# A nanobody against a Sphingomonas DUF6894 protein

The target is a DUF6894 domain-containing protein from an unclassified Sphingomonas.

Target sequence: MTIYFFNIIEGDEYISDLEGIDCSDLAAVQKAAIAGASGLIAEAMKKGEQDYRGRFEVADERGATVLSLAFACPITIKIIPPLAKES

Starting nanobody (numbered sequentially along the chain): QVQLQESGGGLEQPGGSLRLSCATSGVTSGIIALGWYRQAPGKQRELVATFKGGRNIDYADFVEGRFTISRDNAKNTVYLQMNGLRPEDTAVYYCHARRLDFEKYSVEHYWGQGTQVTVSS

Folding the sequences together gives this model.
Amino acid sequence: MTIYFFNIIEGDEYISDLEGIDCSDLAAVQKAAIAGASGLIAEAMKKGEQDYRGRFEVADERGATVLSLAFACPITIKIIPPLAKES
Amino acid sequence: QVQLQESGGGLEQPGGSLRLSCATSGVTSGIIALGWYRQAPGKQRELVATFKGGRNIDYADFVEGRFTISRDNAKNTVYLQMNGLRPEDTAVYYCHARRLDFEKYSVEHYWGQGTQVTVSS
């Protein structure tokens, strides 16, 4: 188990992960990064955003980047009117 | 679970100062924002100041340099130093954490119980 730091880049903002997460290997790191991206996208959907983009820069304890994962999700939610009833 | 407990609220005169504290405990991995919101009676909860990750700080425009957010990682505590208090600062102040939960594939929001700040006119 090794601690990895899942830093996030959102536009011009750099969000550093100060505590890190224990992962067994780099496959676990990738799975965690994908899970994290899914959570961020879901939050953007709940807030009504129409586009969400970000990037993980995952670092090991030495500060070396072991994974860079970009994600971009256009979000379109349309309310389709019900069929009109003639009265 | 992130546990947040505020303290330091109270009654103050206009122009006075207060320091709010928020102790954090429980699961702290994945916290991507940690800071303060407030809610006055009949109003929506609004951001006051927050850390975004470890270094970036975002202040609401109404703060106008009067409040300073800080943290002591050794004590797992975030502070809000409130100077130049005005009657319109009267509100319940809440500590807030935004956490990315890698097991639930979600962003979780955590709130403290709130601490009352009252600035008499």

All structures and effects on binding here are predictions rather than measurements, and they may be mistaken.

## CDR2, CDR1 and the target's loop

The first mutant changes arginine 55 to serine in the nanobody's CDR2, where the arginine only grazes target Ser16. It comes out ahead in the prediction and becomes the parent, the design on which further mutations are made. Ser55 has no steady contact with the target, so contacts do not explain the gain. Shedding a charged side chain that had no partner may help.

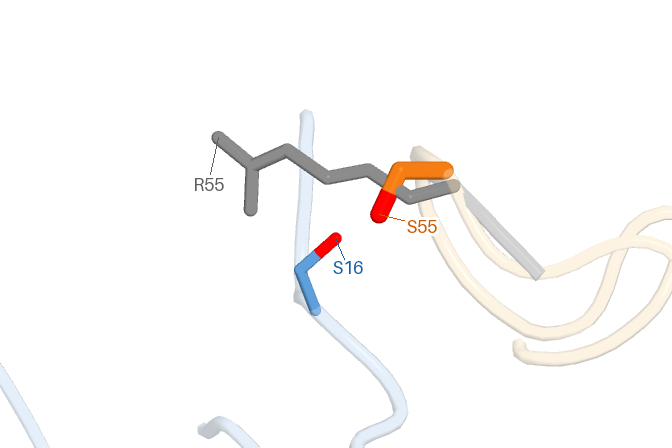
Arginine 55 to serine near target Ser16, with the old side chain in gray, the new one in orange and the target in blue. Only one of the repeated predictions is pictured each time, with dashes for its possible hydrogen bonds; some don't hold up in repeat predictions, and the text doesn't count them.

In CDR1, Thr28 hydrogen-bonds to target Glu19. Changing threonine 28 to isoleucine leaves the ranking about where it was, and the parent keeps threonine. Isoleucine has no hydroxyl to offer, but it rests against the same glutamate, which may make up for the missing bond.

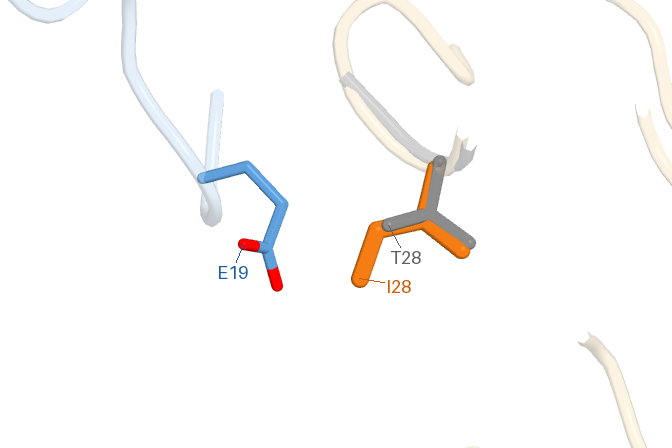
Threonine 28 to isoleucine, beside target Glu19.

## CDR3 and the target's helix

The next mutation is leucine 100 to aspartate in CDR3. The leucine lies against Gly36 and Leu40 of the target's helix and Phe56 of a target strand. This mutant ranks far worse and is discarded. The prediction cannot place it on the target with confidence, so there are no new contacts to read. A likely cause is the cost of stripping water from a carboxylate and pressing it into a nonpolar patch.

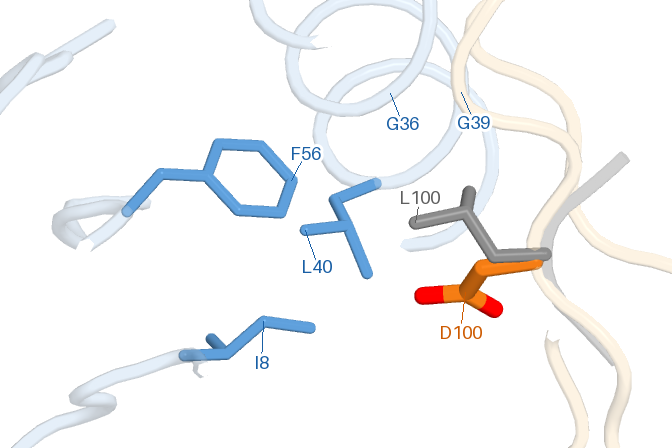
Leucine 100 to aspartate, laid onto the parent's pose, with target Ile8, Gly36, Gly39, Leu40 and Phe56.

Nearby, the nanobody's Val107 sits against target Leu40 and Glu43. Changing valine 107 to leucine puts the mutant far behind in the prediction, again without a reliable pose, and valine stays. Both residues are hydrophobic, so shape is the probable issue: leucine reaches farther and branches later, and there may be no room for it against the helix.

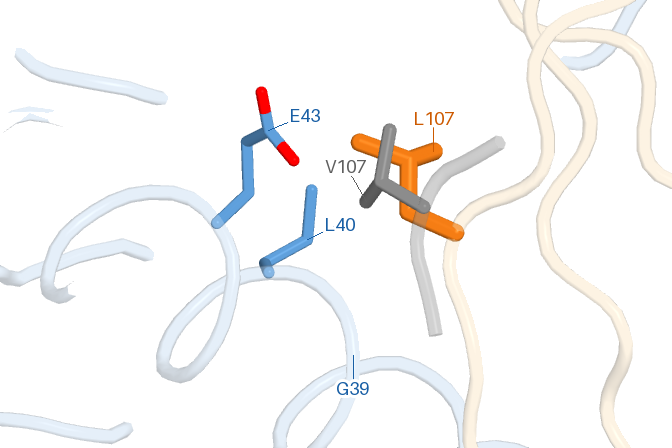
Valine 107 to leucine, with target Gly39, Leu40 and Glu43.

Phenylalanine 102 to tyrosine alters a CDR3 ring that touches target Phe6 and Ile21 as well as Ala32 and Gly36 on the helix. The mutant ranks better and takes over as the parent. Tyr102 keeps those neighbors and also reaches target Phe56. Alanine and glycine leave space on a helix surface, which probably lets a broad ring settle here, although the added hydroxyl has no evident hydrogen-bond partner on the target.

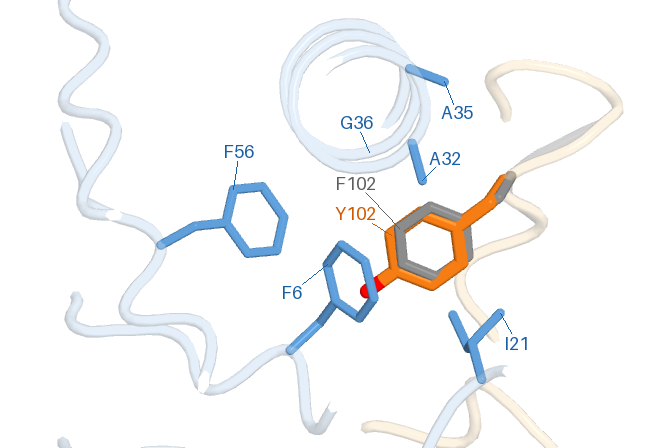
Phenylalanine 102 to tyrosine, among target Phe6, Ile21, Ala32, Ala35, Gly36 and Phe56.

## Along the target's strand and loop

Gly30 in CDR1 has no steady contact with the target. With glycine 30 changed to glutamine, the mutant comes out about level with the parent and is set aside. Gln30 hydrogen-bonds to target Asp17, makes backbone-mediated bonds with target Glu19 and Gly20, and touches target Ile21. The nanobody's Arg98 also gains a salt bridge to target Glu10. However, its Thr28 and Ser29 lose their bonds to target Glu19, and its Leu100 leaves target Gly39, so gains and losses may cancel.

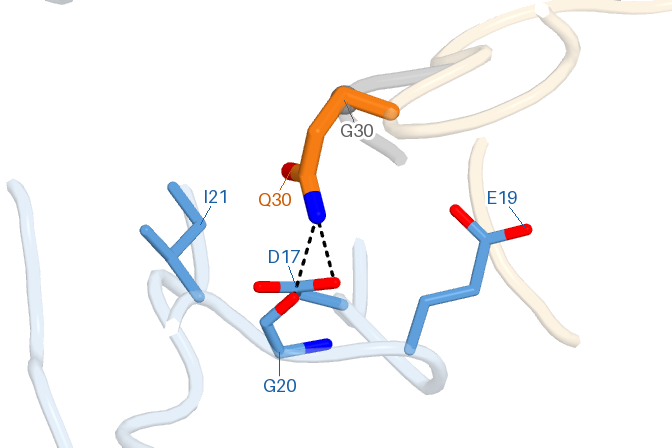
Glycine 30 to glutamine, with target Asp17, Glu19, Gly20 and Ile21.

Glycine 53 to aspartate adds a side chain where CDR2 just brushes target Ile15 and Ser16. The mutant ranks far worse, so glycine remains. Asp53 hydrogen-bonds to target Ser16, but the neighboring Gly54 loses its backbone bond to that serine, and the nanobody's Leu100 comes away from target Phe56. A change that far off suggests that making room for the side chain shifts how the whole nanobody sits.

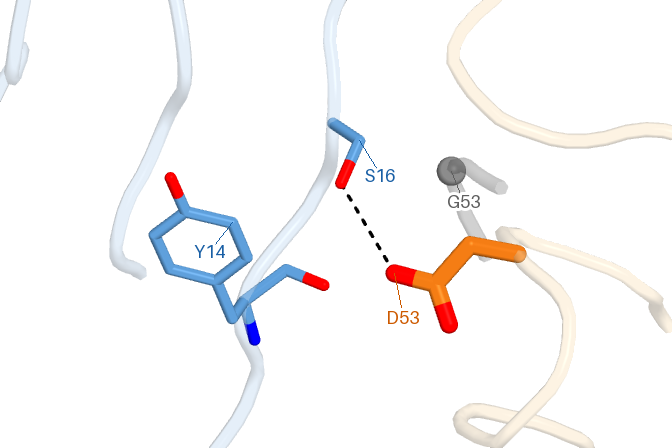
Glycine 53 to aspartate, with the parent laid onto the mutant's pose, beside target Tyr14 and Ser16.

Lys52, also in CDR2, leans on target Glu13 and forms a salt bridge with it. Mutating lysine 52 to isoleucine makes little difference to the ranking, and the parent is unchanged. Ile52 still touches the glutamate but cannot pair with its charge. The bridge seems dispensable, as is common where water competes for both partners.

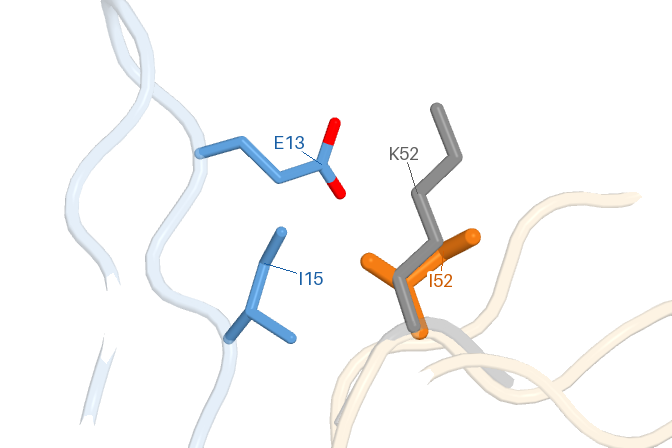
Lysine 52 to isoleucine, near target Glu13 and Ile15.

## The helix surface and CDR2

Tyrosine 105 to asparagine replaces a CDR3 ring that rests on Ala35 and Ser38 of the target's helix. This mutant comes out ahead in the prediction, and Asn105 joins Ser55 and Tyr102 in the parent. The asparagine touches only target Ala35, so added contact is not the explanation. Perhaps a small polar residue suits this spot or the loop's shape better than a bulky ring.

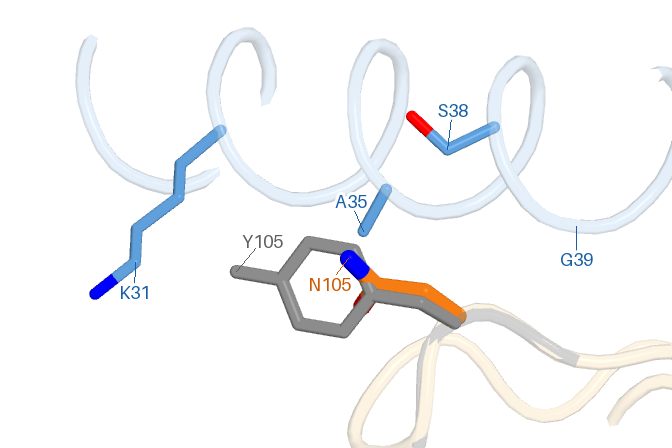
Tyrosine 105 to asparagine, with target Lys31, Ala35, Ser38 and Gly39.

Aspartate 58 to lysine reverses the charge of a CDR2 residue that has no steady target contact. The ranking hardly moves, and aspartate is retained. Lys58 does form a salt bridge with target Glu13. As at position 52, charge pairing with this glutamate appears to count for little.

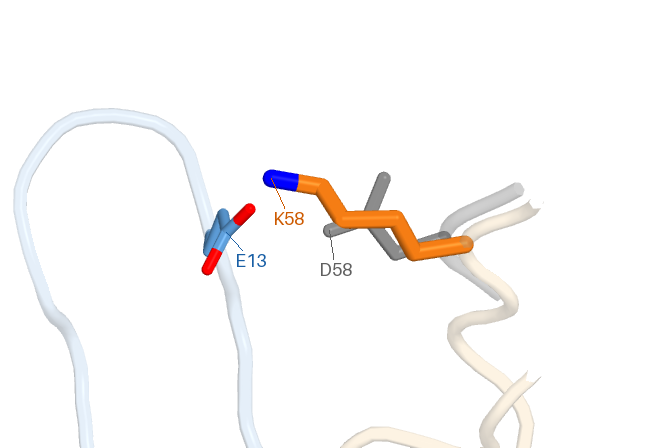
Aspartate 58 to lysine, beside target Glu13.

Glycine 53 to threonine puts a small, uncharged side chain at the CDR2 position that skims target Ile15 and Ser16. It ranks worse than the parent and is dropped. Thr53 hydrogen-bonds to the backbone of target Ser16, including through its own backbone, but Gly54 again loses its bond to that serine. The nanobody's Asp58 also lies close to the like-charged target Glu13. Since threonine is neutral, the trouble at position 53 probably goes beyond charge to the loop's geometry.

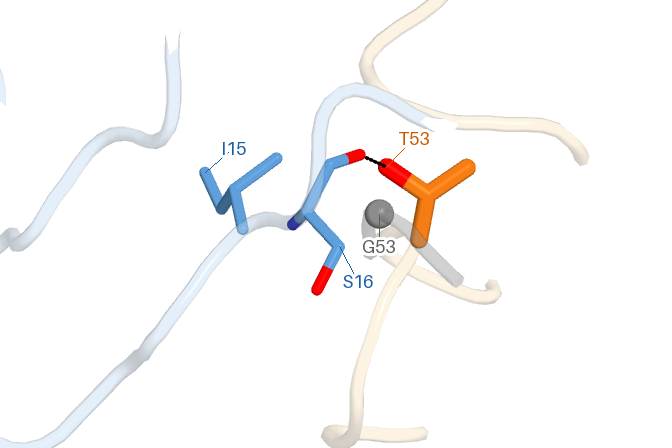
Glycine 53 to threonine, with target Ile15 and Ser16.

## Position 102 and the neighboring loops

The parent's Tyr102 contacts target Phe6, Ile21, Ala32, Gly36 and Phe56. Changing tyrosine 102 to arginine leaves the mutant behind in the prediction, and it goes no further. Arg102 keeps most of those neighbors, adds target Ala35 and hydrogen-bonds to the backbone of target Ala32, but it misses target Phe56. Elsewhere, the nanobody's Asn105 picks up target Ser38 while its Ile32 loses target Ile15. A flexible, charged chain likely suits this nonpolar site less well than a ring.

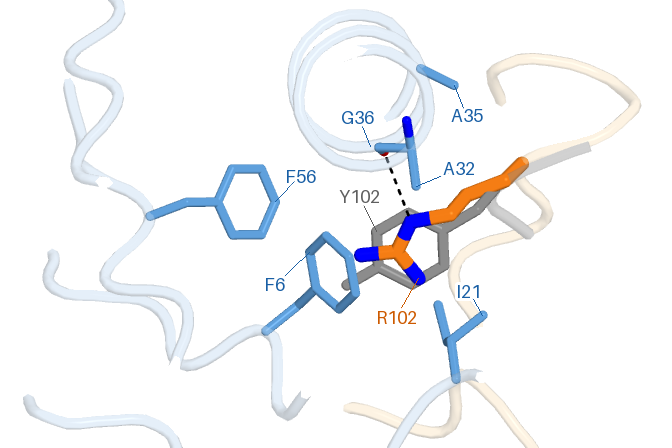
Tyrosine 102 to arginine, among target Phe6, Ile21, Ala32, Ala35, Gly36 and Phe56.

Tyrosine 102 to phenylalanine restores the starting residue in that same site, removing only the hydroxyl. The mutant ranks worse, so tyrosine stays. Phe102 now touches all the same target residues, including Phe56, while the nanobody's Asp58 sits near target Glu13. Reaching target Phe56 therefore cannot by itself explain tyrosine's advantage. The preference holds in both directions, but the contacts do not reveal its cause.

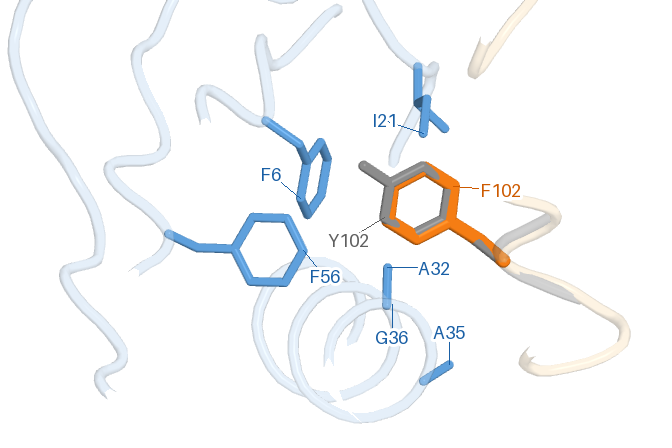
Tyrosine 102 to phenylalanine, among target Phe6, Ile21, Ala32, Ala35, Gly36 and Phe56.

Glycine 53 to glutamine brings a longer, flexible side chain to CDR2's light contact with target Ile15 and Ser16. It comes out far behind in the prediction and is not kept. Gln53 makes a backbone-to-backbone bond with target Ser16 and touches target Leu18. The nanobody's Arg98 pairs with target Glu10, and its Asp58 nears target Glu13. As with aspartate and threonine, Gly54 loses its bond to target Ser16, which suggests that this loop needs glycine's small size or backbone freedom.

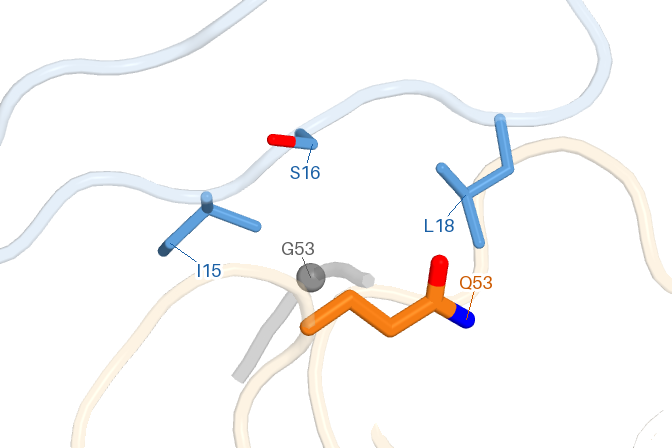
Glycine 53 to glutamine, with target Ile15, Ser16 and Leu18.

In CDR1, Ser29 makes only slight contact with target Glu19 and Gly20. The serine 29 to arginine mutant ranks about the same as the parent, which keeps serine. Arg29 hydrogen-bonds through its backbone to target Glu19 and lies against target Ile21. Again the nanobody's Arg98 pairs with target Glu10 and its Asp58 approaches target Glu13. The new contacts may do no more than repay the cost of ordering a long side chain.

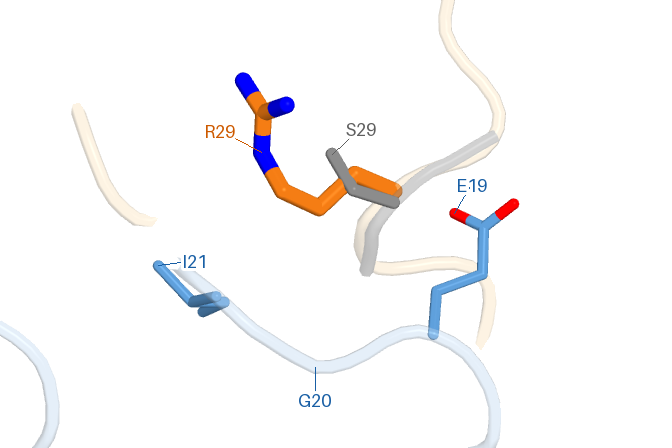
Serine 29 to arginine, with target Glu19, Gly20 and Ile21.

Asparagine 56 to glycine removes a CDR2 side chain that, in this parent, grazes target Glu13 and Tyr14. The prediction puts the two about level, and asparagine stays. Gly56 has no steady target contact, suggesting that the side chain contributes little. The nanobody's Asp58 is near target Glu13 here too, so that approach alone is unlikely to explain the poorer mutants that share it.

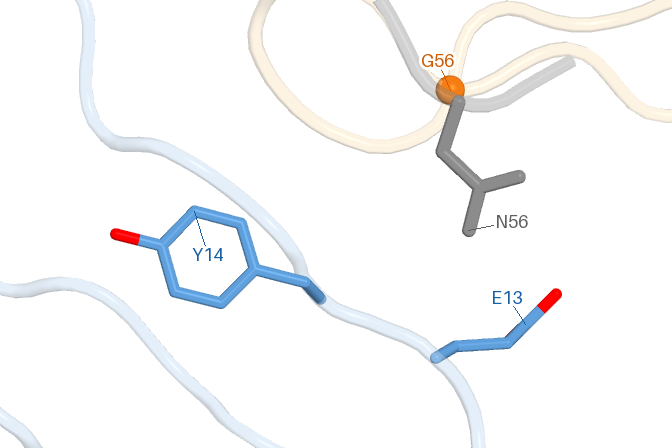
Asparagine 56 to glycine, near target Glu13 and Tyr14.

Serine 55 to methionine lengthens a CDR2 residue that in this parent is just within reach of target Ser16. The ranking is essentially unchanged, and serine is kept. Met55 likewise only skims that target residue. Because a long neutral side chain does about as well as a short one, the earlier gain here probably owes more to losing arginine than to serine's size.

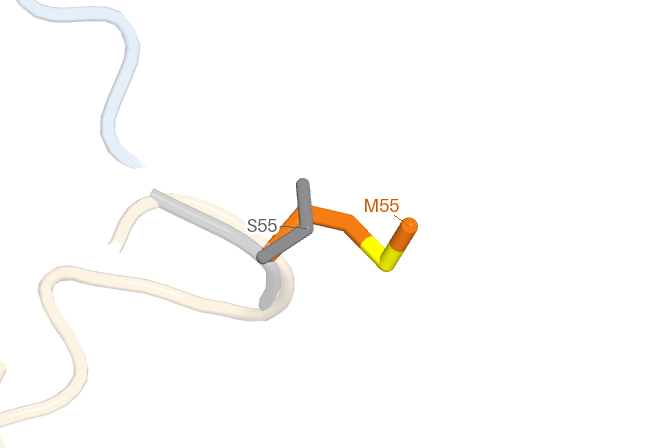
Serine 55 to methionine, with no target residue close enough to be drawn.

Tyrosine 102 to serine keeps a hydroxyl but removes the ring that touches target Phe6, Ile21, Ala32, Gly36 and Phe56. The mutant ranks far worse and is rejected. No dependable pose emerges. Serine presumably leaves the site unfilled, whereas even arginine supplies enough bulk to cover much of it.

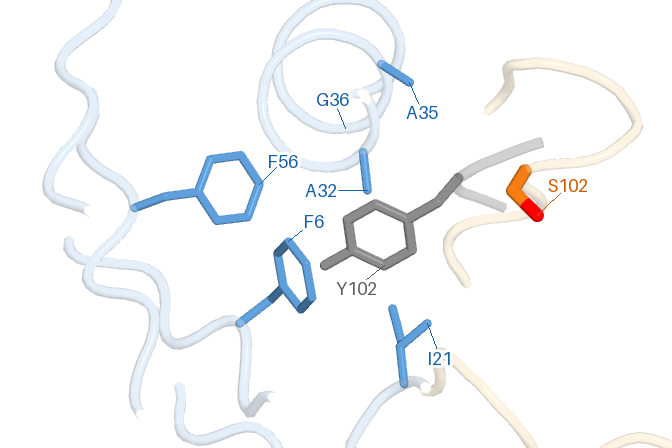
Tyrosine 102 to serine, laid onto the parent's pose, with target Phe6, Ile21, Ala32, Ala35, Gly36 and Phe56.

## The whole interface

The best design carries arginine 55 to serine, phenylalanine 102 to tyrosine and tyrosine 105 to asparagine. It ranks far better than the starting nanobody, and its interface is predicted with confidence.

Final nanobody: QVQLQESGGGLEQPGGSLRLSCATSGVTSGIIALGWYRQAPGKQRELVATFKGGSNIDYADFVEGRFTISRDNAKNTVYLQMNGLRPEDTAVYYCHARRLDYEKNSVEHYWGQGTQVTVSS

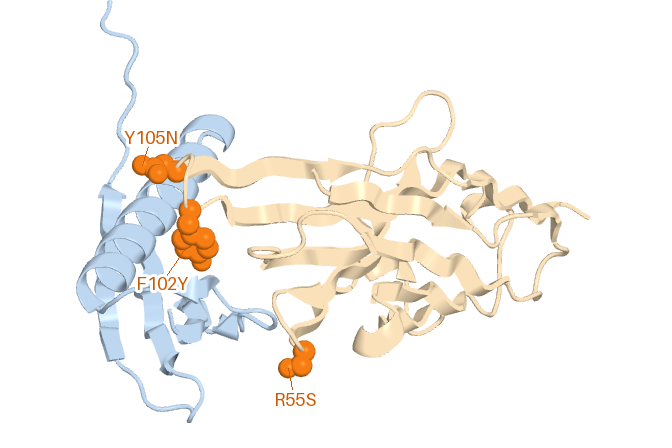
The final complex, with the target in pale blue, the nanobody in pale orange and the side chains that differ from the start as orange spheres.

The predictions favor a CDR3 that fits closely against the target's helix and the nonpolar residues beside it. Nanobody position 102 wants a large aromatic residue, with tyrosine the best of those tried. Leu100 covers target Gly36, Gly39, Leu40 and Phe56, and Val107 meets target Leu40 and Glu43. At position 105, asparagine is preferred to tyrosine. The nanobody's Arg98 and His109 bond to target Glu43, and its Ile32 touches target Ile15, though none of these is tested by mutation.

In CDR2, the predictions favor glycine at 53, which preserves the backbone bond from Gly54 to target Ser16, and a neutral residue over arginine at 55. Nanobody positions 28, 29, 30, 52, 56 and 58 tolerate the changes tried, and extra hydrogen bonds or salt bridges there bring no clear predicted gain. The changes to avoid are a side chain at 53, a negative charge at 100, a small or charged residue at 102, and even the modest step from valine to leucine at 107.